Client: My target is NusB, a transcription antitermination protein from Aquificota, and my binder is a nanobody.

Target sequence: MRYRKGARDTAFLVLYRWDLRGENPGELFKEVVEEKNIKNKDAYEYAKKLVDTAVRHIEEIDSIIEKHLKGWSIDRLGYVERNALRLGVAELIFLKSKEPGRVFIDIVDLVKKYADEKAGKFVNGVLSAIYKAYITSSKEEKPSLKSE

Starting nanobody: QVQLVESGGGSVQAGGSLRLSCAASGSTEYLFAMGWFRQAPGKEREGVAALRTFSRSTYYADSVKGRFTVSLDNAKNTVYLQMNSLKPEDTALYYCAAFYWYRRDNLDPENYGYWGQGTQVTVSA

Computed backbone of the complex, before any changes:
């Protein structure tokens, strides 16, 4: 699905600006869509879905991320790293992406684009640990697995 | 732009109850927090109670805990402040406030970007 990479870039910029400026995410979404001249309906709708999910669940998303920062507050991250992690957690865990490998690739590419290689490695490591913990916890909650 | 309109203020005897309402209109989809603030004559504006709209988490000043309850009617975009066991020291101009961004201190008036005009609460001894 070619449009989802662009949608992730769009949603990332909205989350970044929301974090930085504290403005209405709906207005920020319109701003980014206009700047990128987004005309593809699927890209538009997927980007909106990503933003909605991240905004509505931001407290839980940040709590999940902080568990994997080895005692550091999420407030100590750079804006790129923090918002890339928020986007990744929103898509992987809350939207339950069927293509987690592509999400990781595109998130790391975003971080390299807007920051650097070191930041990309950091985000990949944290997001990987989060996702592995999520998968393990999901399997442990199923009743049919308790007796084994 | 979000617009905030308070109502429900008035005069009551100590020990009485009042319910304040704050109706939000306009750009309400992404309102993150709504809160109640008050300012007595000669005092600084202070946080009373706040609610995060998505999680429904609530926050209270120590001076009102157990007496005041904040709640949200999502269908009407309206936040309420139920004030019970009112005391003369609760007398103040009560403001509704809102903002779109996650902040840790929901009772700090400097974190709020949008304000109503206020509604007077007067508690007689």

What is the site like?

Consultant: It is mostly helical, with nonpolar target residues such as Trp18, Val55 and Ile58 near acidic Asp52 and Glu59, plus a loop from Gly22 to Asn24. Every structure and outcome here comes from a computer prediction, with no lab measurement. Numbering is sequential along each chain, without an antibody scheme.

Client: What affinity change is expected from S27M with F32I, both in CDR1?

Consultant: A predicted decrease. Binder Met27 gains contact with target Glu27, while Ile32 trades target Ile58 and Glu59 for Trp18. Binder Glu29 also loses its salt bridge to target Lys48. Neither substitution can be blamed alone.

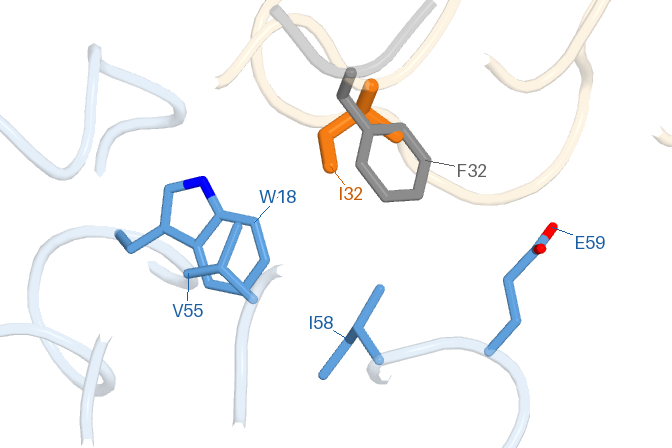
F32I near target Trp18, Ile58 and Glu59, with the old side chain gray, the new one orange and target residues blue. Throughout, dashed lines are the polar contacts of just the one model drawn; the text follows the consensus of the predictions, so the two can differ.

Client: Should R52N, in CDR2, bind worse than the starting design?

Consultant: Yes, far worse in the prediction. Binder Arg52 lies against target Glu59 and forms a salt bridge, whereas asparagine offers only a hydrogen bond. Binder Tyr59 adds another to that glutamate, but neutral partners apparently cannot replace the positive charge.

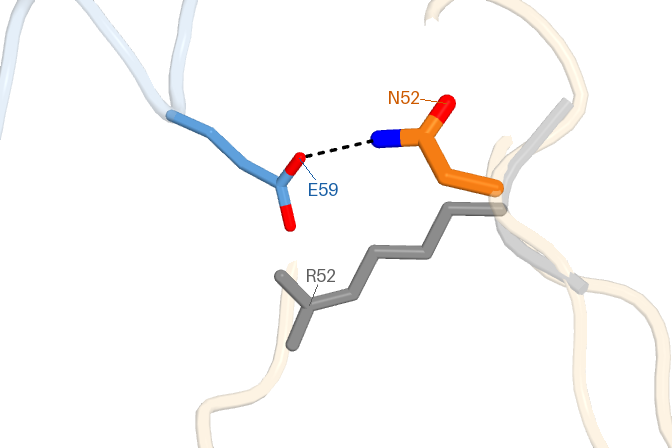
R52N beside target Glu59.

Client: Is F54I with S55I a stronger binder, a weaker one, or unchanged?

Consultant: A much weaker one, as modelled. Binder Phe54 originally rests on target Val55 and Arg56, and binder Ser55 hydrogen-bonds to target Glu59. Isoleucines supply neither ring nor hydroxyl, which may matter, but this design cannot be placed reliably.

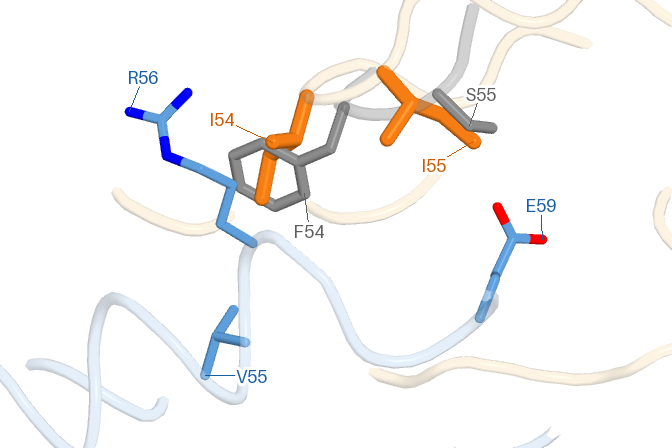
F54I and S55I near target Val55, Arg56 and Glu59.

Client: Rate Y30Q, F32W and Y100R together: helps, hurts, or neutral?

Consultant: Hurts predicted binding badly. Binder Tyr30 normally covers target Pro25, Gly26, Asp52 and Val55, while Tyr100 in CDR3 lines target Glu23 to Pro25. Losing both rings while enlarging binder Phe32 plausibly spoils the fit, though the new contacts are uncertain.

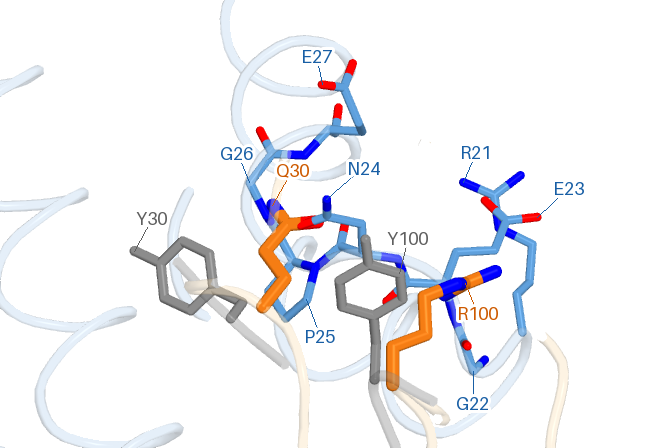
Y30Q and Y100R laid onto the earlier design's pose, near target Arg21 through Glu27.

Client: Would F54R with S55W tighten or loosen the grip?

Consultant: Loosen it greatly, the prediction says. The binder again gives up the ring against target Val55 and Arg56 and the hydroxyl bonded to Glu59. No dependable pose shows what the replacements do.

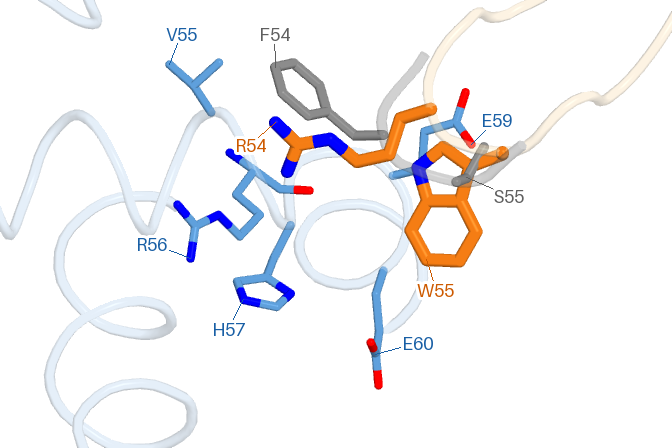
F54R and S55W near target Val55, Arg56 and Glu59.

Client: How is affinity expected to change with F32M alone?

Consultant: It is predicted to increase, making this the best design so far. Binder Met32 contacts target Trp18 instead of Ile58 and Glu59, and the salt bridge to target Lys48 disappears. The isoleucine design shows the same shifts, so these don't explain the gain. Flexible methionine may fit better, or S27M may burden that earlier design.

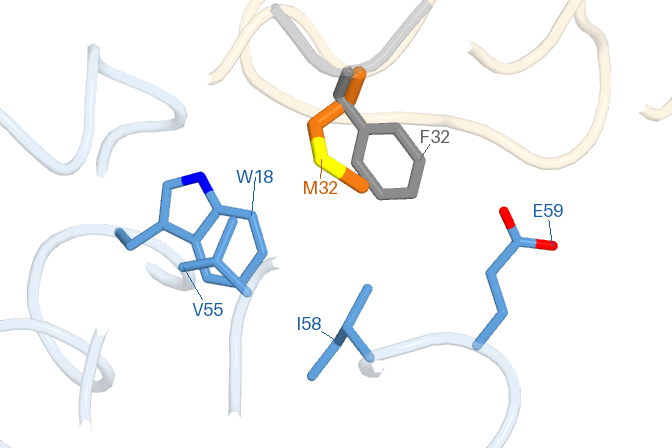
F32M among target Trp18, Val55, Ile58 and Glu59.

Client: Keeping F32M, should adding F54L, Y102L and R104A weaken binding?

Consultant: Yes, a large drop is expected. Binder Leu54 still meets target Arg56, but in CDR3, Leu102 touches target Trp18 whereas tyrosine covers Ile58 and Glu59. Binder position 104 has no stable contact before or after, so the lost rings are the likelier cause.

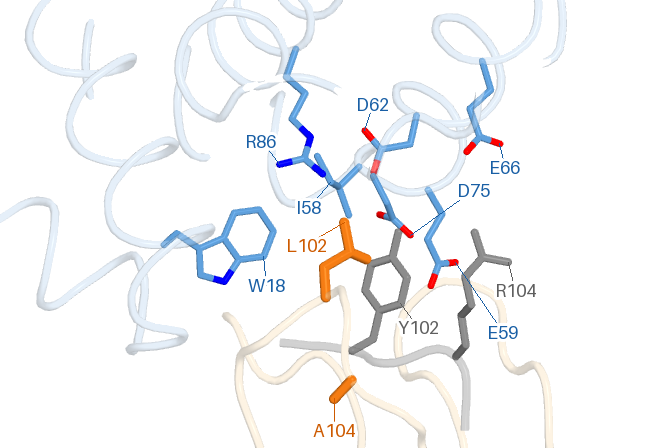
Y102L and R104A with target Trp18, Ile58, Glu59 and Asp75.

Client: Where does F54P with Y102Q belong: stronger, weaker, or no change?

Consultant: Predicted far weaker. Binder Pro54 only grazes target Arg56, and proline may distort CDR2. Binder Gln102 leaves target Ile58 and Glu59 for Trp18 and a hydrogen bond to Asp19, apparently too little compensation.

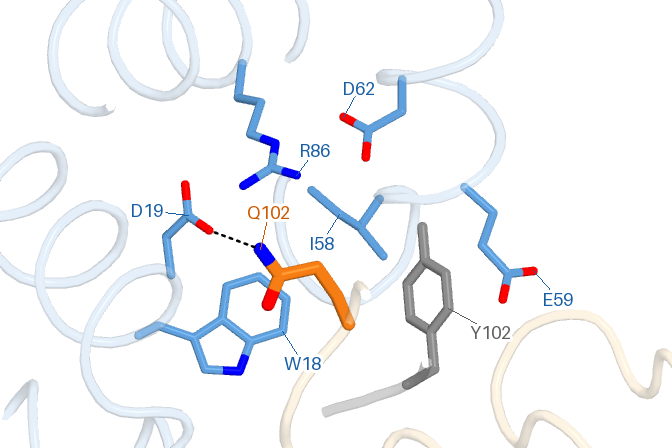
Y102Q with target Trp18, Asp19, Ile58 and Glu59.

Client: Does F54R by itself help, hurt, or do nothing?

Consultant: It hurts modelled binding severely. The arginine merely brushes target Val55, where phenylalanine stacks against Arg56, and binder Trp101 loses target Gly22. This isolates binder position 54: a flat, neutral ring probably suits the target's arginine better than another positive charge.

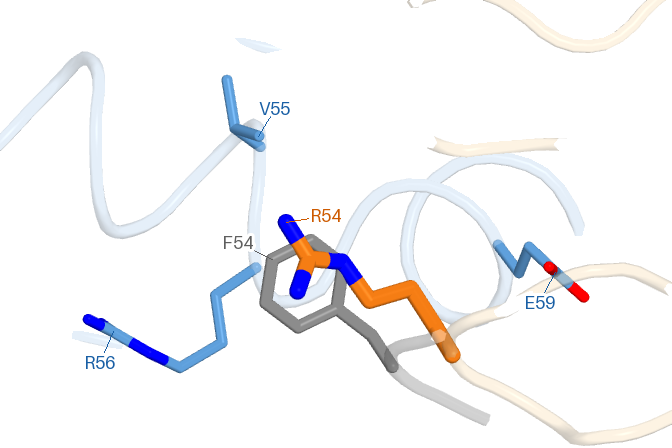
F54R near target Val55, Arg56 and Glu59.

Client: Is the hold tighter or looser with R52Y and Y100F?

Consultant: Much looser, as computed. Binder Phe100 preserves the tyrosine's contacts, including the backbone hydrogen bond to target Trp18. Binder Tyr52 touches target Glu59 but cannot form a salt bridge. Given R52N, the missing charge is the main suspect.

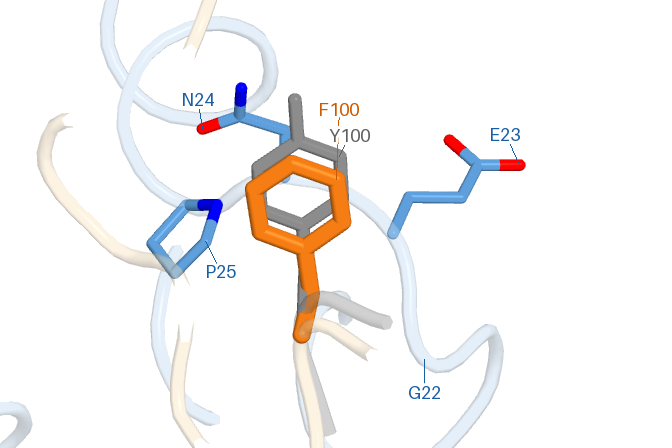
Y100F beside target Gly22 through Pro25.

Client: What should A33T with W101A do to affinity?

Consultant: Raise it, by prediction, so both join F32M in the best design so far. Binder position 33 has no lasting target contact either way. Binder Ala101 keeps target Gly22 but gives up Trp18 and Asp19. Meanwhile binder Met32 gains target Ile58, binder Tyr102 gains target Trp18, and binder Arg104 forms a salt bridge with target Glu66. Removing bulk may let neighbours settle closer, though the threonine could contribute too.

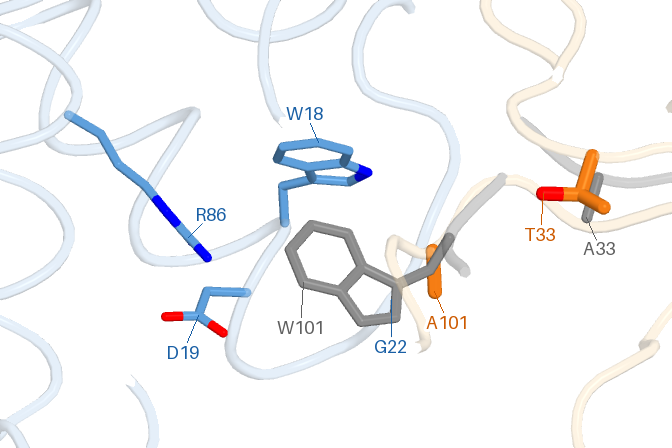
W101A and A33T with target Trp18, Asp19 and Gly22.

Client: Should M32F with A101W bind worse than that design?

Consultant: Yes, it is predicted to be far worse. Binder Trp101 regains target Trp18 and Asp19, and binder Phe32 swaps target Val55 for Glu59. Binder Tyr102 gains a hydrogen bond to target Asp62 but loses Trp18, and the bridge to target Glu66 goes. The restored rings may crowd their neighbours.

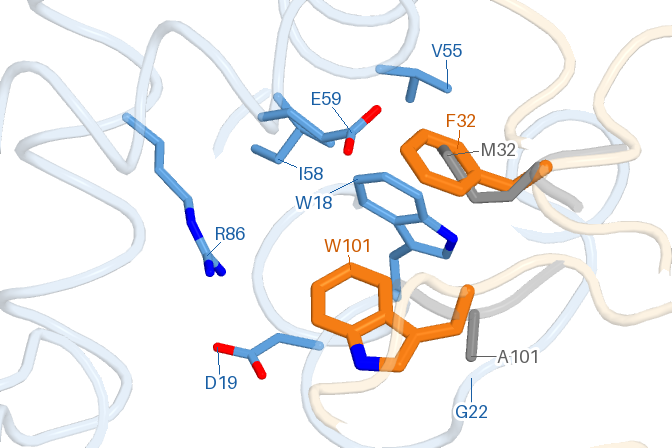
M32F and A101W with target Trp18, Asp19, Val55 and Glu59.

Client: How would you sort S27L, Y100R and R104L together: stronger, weaker, or unchanged?

Consultant: Much weaker in the prediction, with no trustworthy pose. Binder Ser27 hardly reaches the target to begin with. Likelier costs are the binder's Tyr100 ring along the target loop and its Arg104 salt bridges to target Glu66 and Asp75.

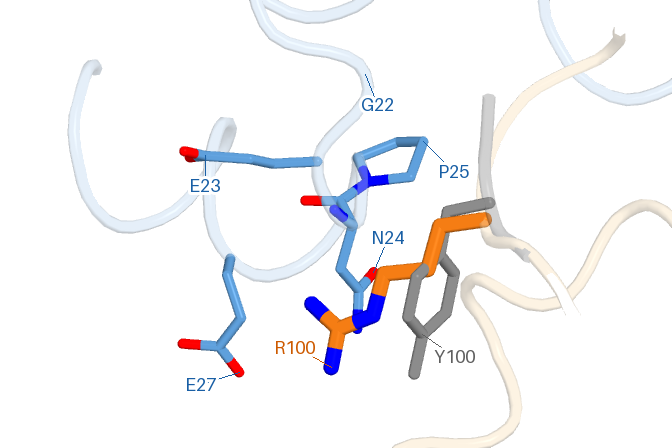
Y100R laid onto the earlier design's pose, near target Glu23, Asn24 and Pro25.

Client: Is M32Y helpful, harmful, or neutral?

Consultant: Very harmful to predicted binding. Binder Met32 spans target Trp18, Val55 and Ile58, while tyrosine reaches only Ile58. Binder Tyr30 also stops resting against target Asp52. A rigid ring with a polar tip seems ill suited to this nonpolar patch.

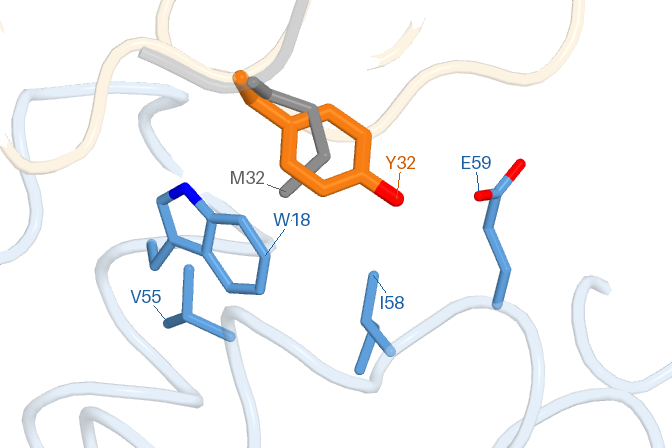
M32Y among target Trp18, Val55, Ile58 and Glu59.

Client: Would Y30F with S57D tighten the grip or loosen it?

Consultant: It is expected to loosen. Binder Phe30 retains target Pro25, Gly26 and Val55 but lacks the hydroxyl that bonds to Asp52. Binder Asp57 puts negative charge beside target Glu59, which serine only skims. Either could account for the loss.

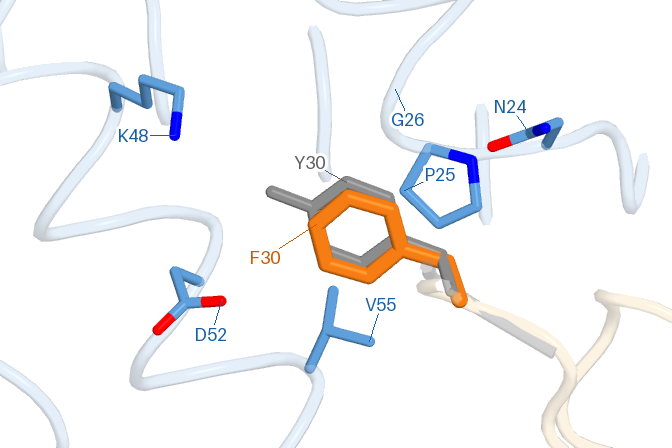
Y30F near target Pro25, Gly26, Asp52 and Val55.

Client: What affinity change do you expect from N106V, E110S and G113S in CDR3?

Consultant: A predicted increase, so all three stay. None of these positions contacts the target consistently, before or after. Binder Tyr100 gains a hydrogen bond to target Asn24. A subtly reshaped loop or less negative charge might help at this acidic site, but the contacts don't settle it.

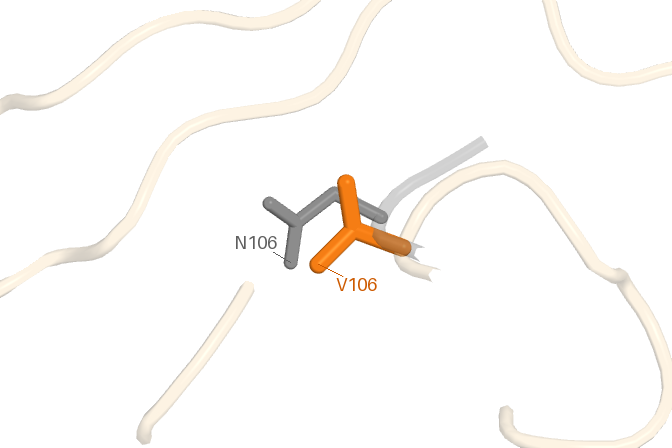
N106V, with no target residue close enough to be drawn.

Client: Which design is best overall?

Consultant: That last one, carrying F32M, A33T, W101A, N106V, E110S and G113S. It is predicted to bind far better than the start.

Final sequence: QVQLVESGGGSVQAGGSLRLSCAASGSTEYLMTMGWFRQAPGKEREGVAALRTFSRSTYYADSVKGRFTVSLDNAKNTVYLQMNSLKPEDTALYYCAAFYAYRRDVLDPSNYSYWGQGTQVTVSA

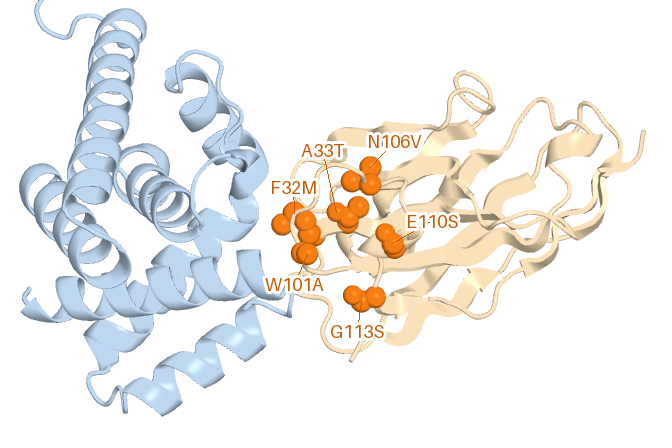
The final complex, with the target pale blue, the binder pale orange and side chains that differ from the start as orange spheres.

Client: So what does this target want from a binder?

Consultant: The predictions favor flexible, nonpolar methionine at binder position 32, against target Trp18, Val55 and Ile58. Around it they favor aromatic binder residues: Tyr30 bonding to target Asp52, Phe54 on target Arg56, Tyr100 along the target loop, and Tyr102 over target Trp18, Ile58 and Glu59. Of those four, only Phe54 is tested alone.

They also favor partners for the target's acids: binder Arg52 and Ser55 at target Glu59, and binder Arg104 at target Glu66 and Asp75. Arg52 still touches its partner in the final design, though without a clear salt bridge. Small alanine is preferred at binder position 101, at least alongside Thr33. On the binder, the predictions argue against rings at 32, arginine at 54, removing the charge at 52 and, less certainly, arginine at 100 or an acid at 57.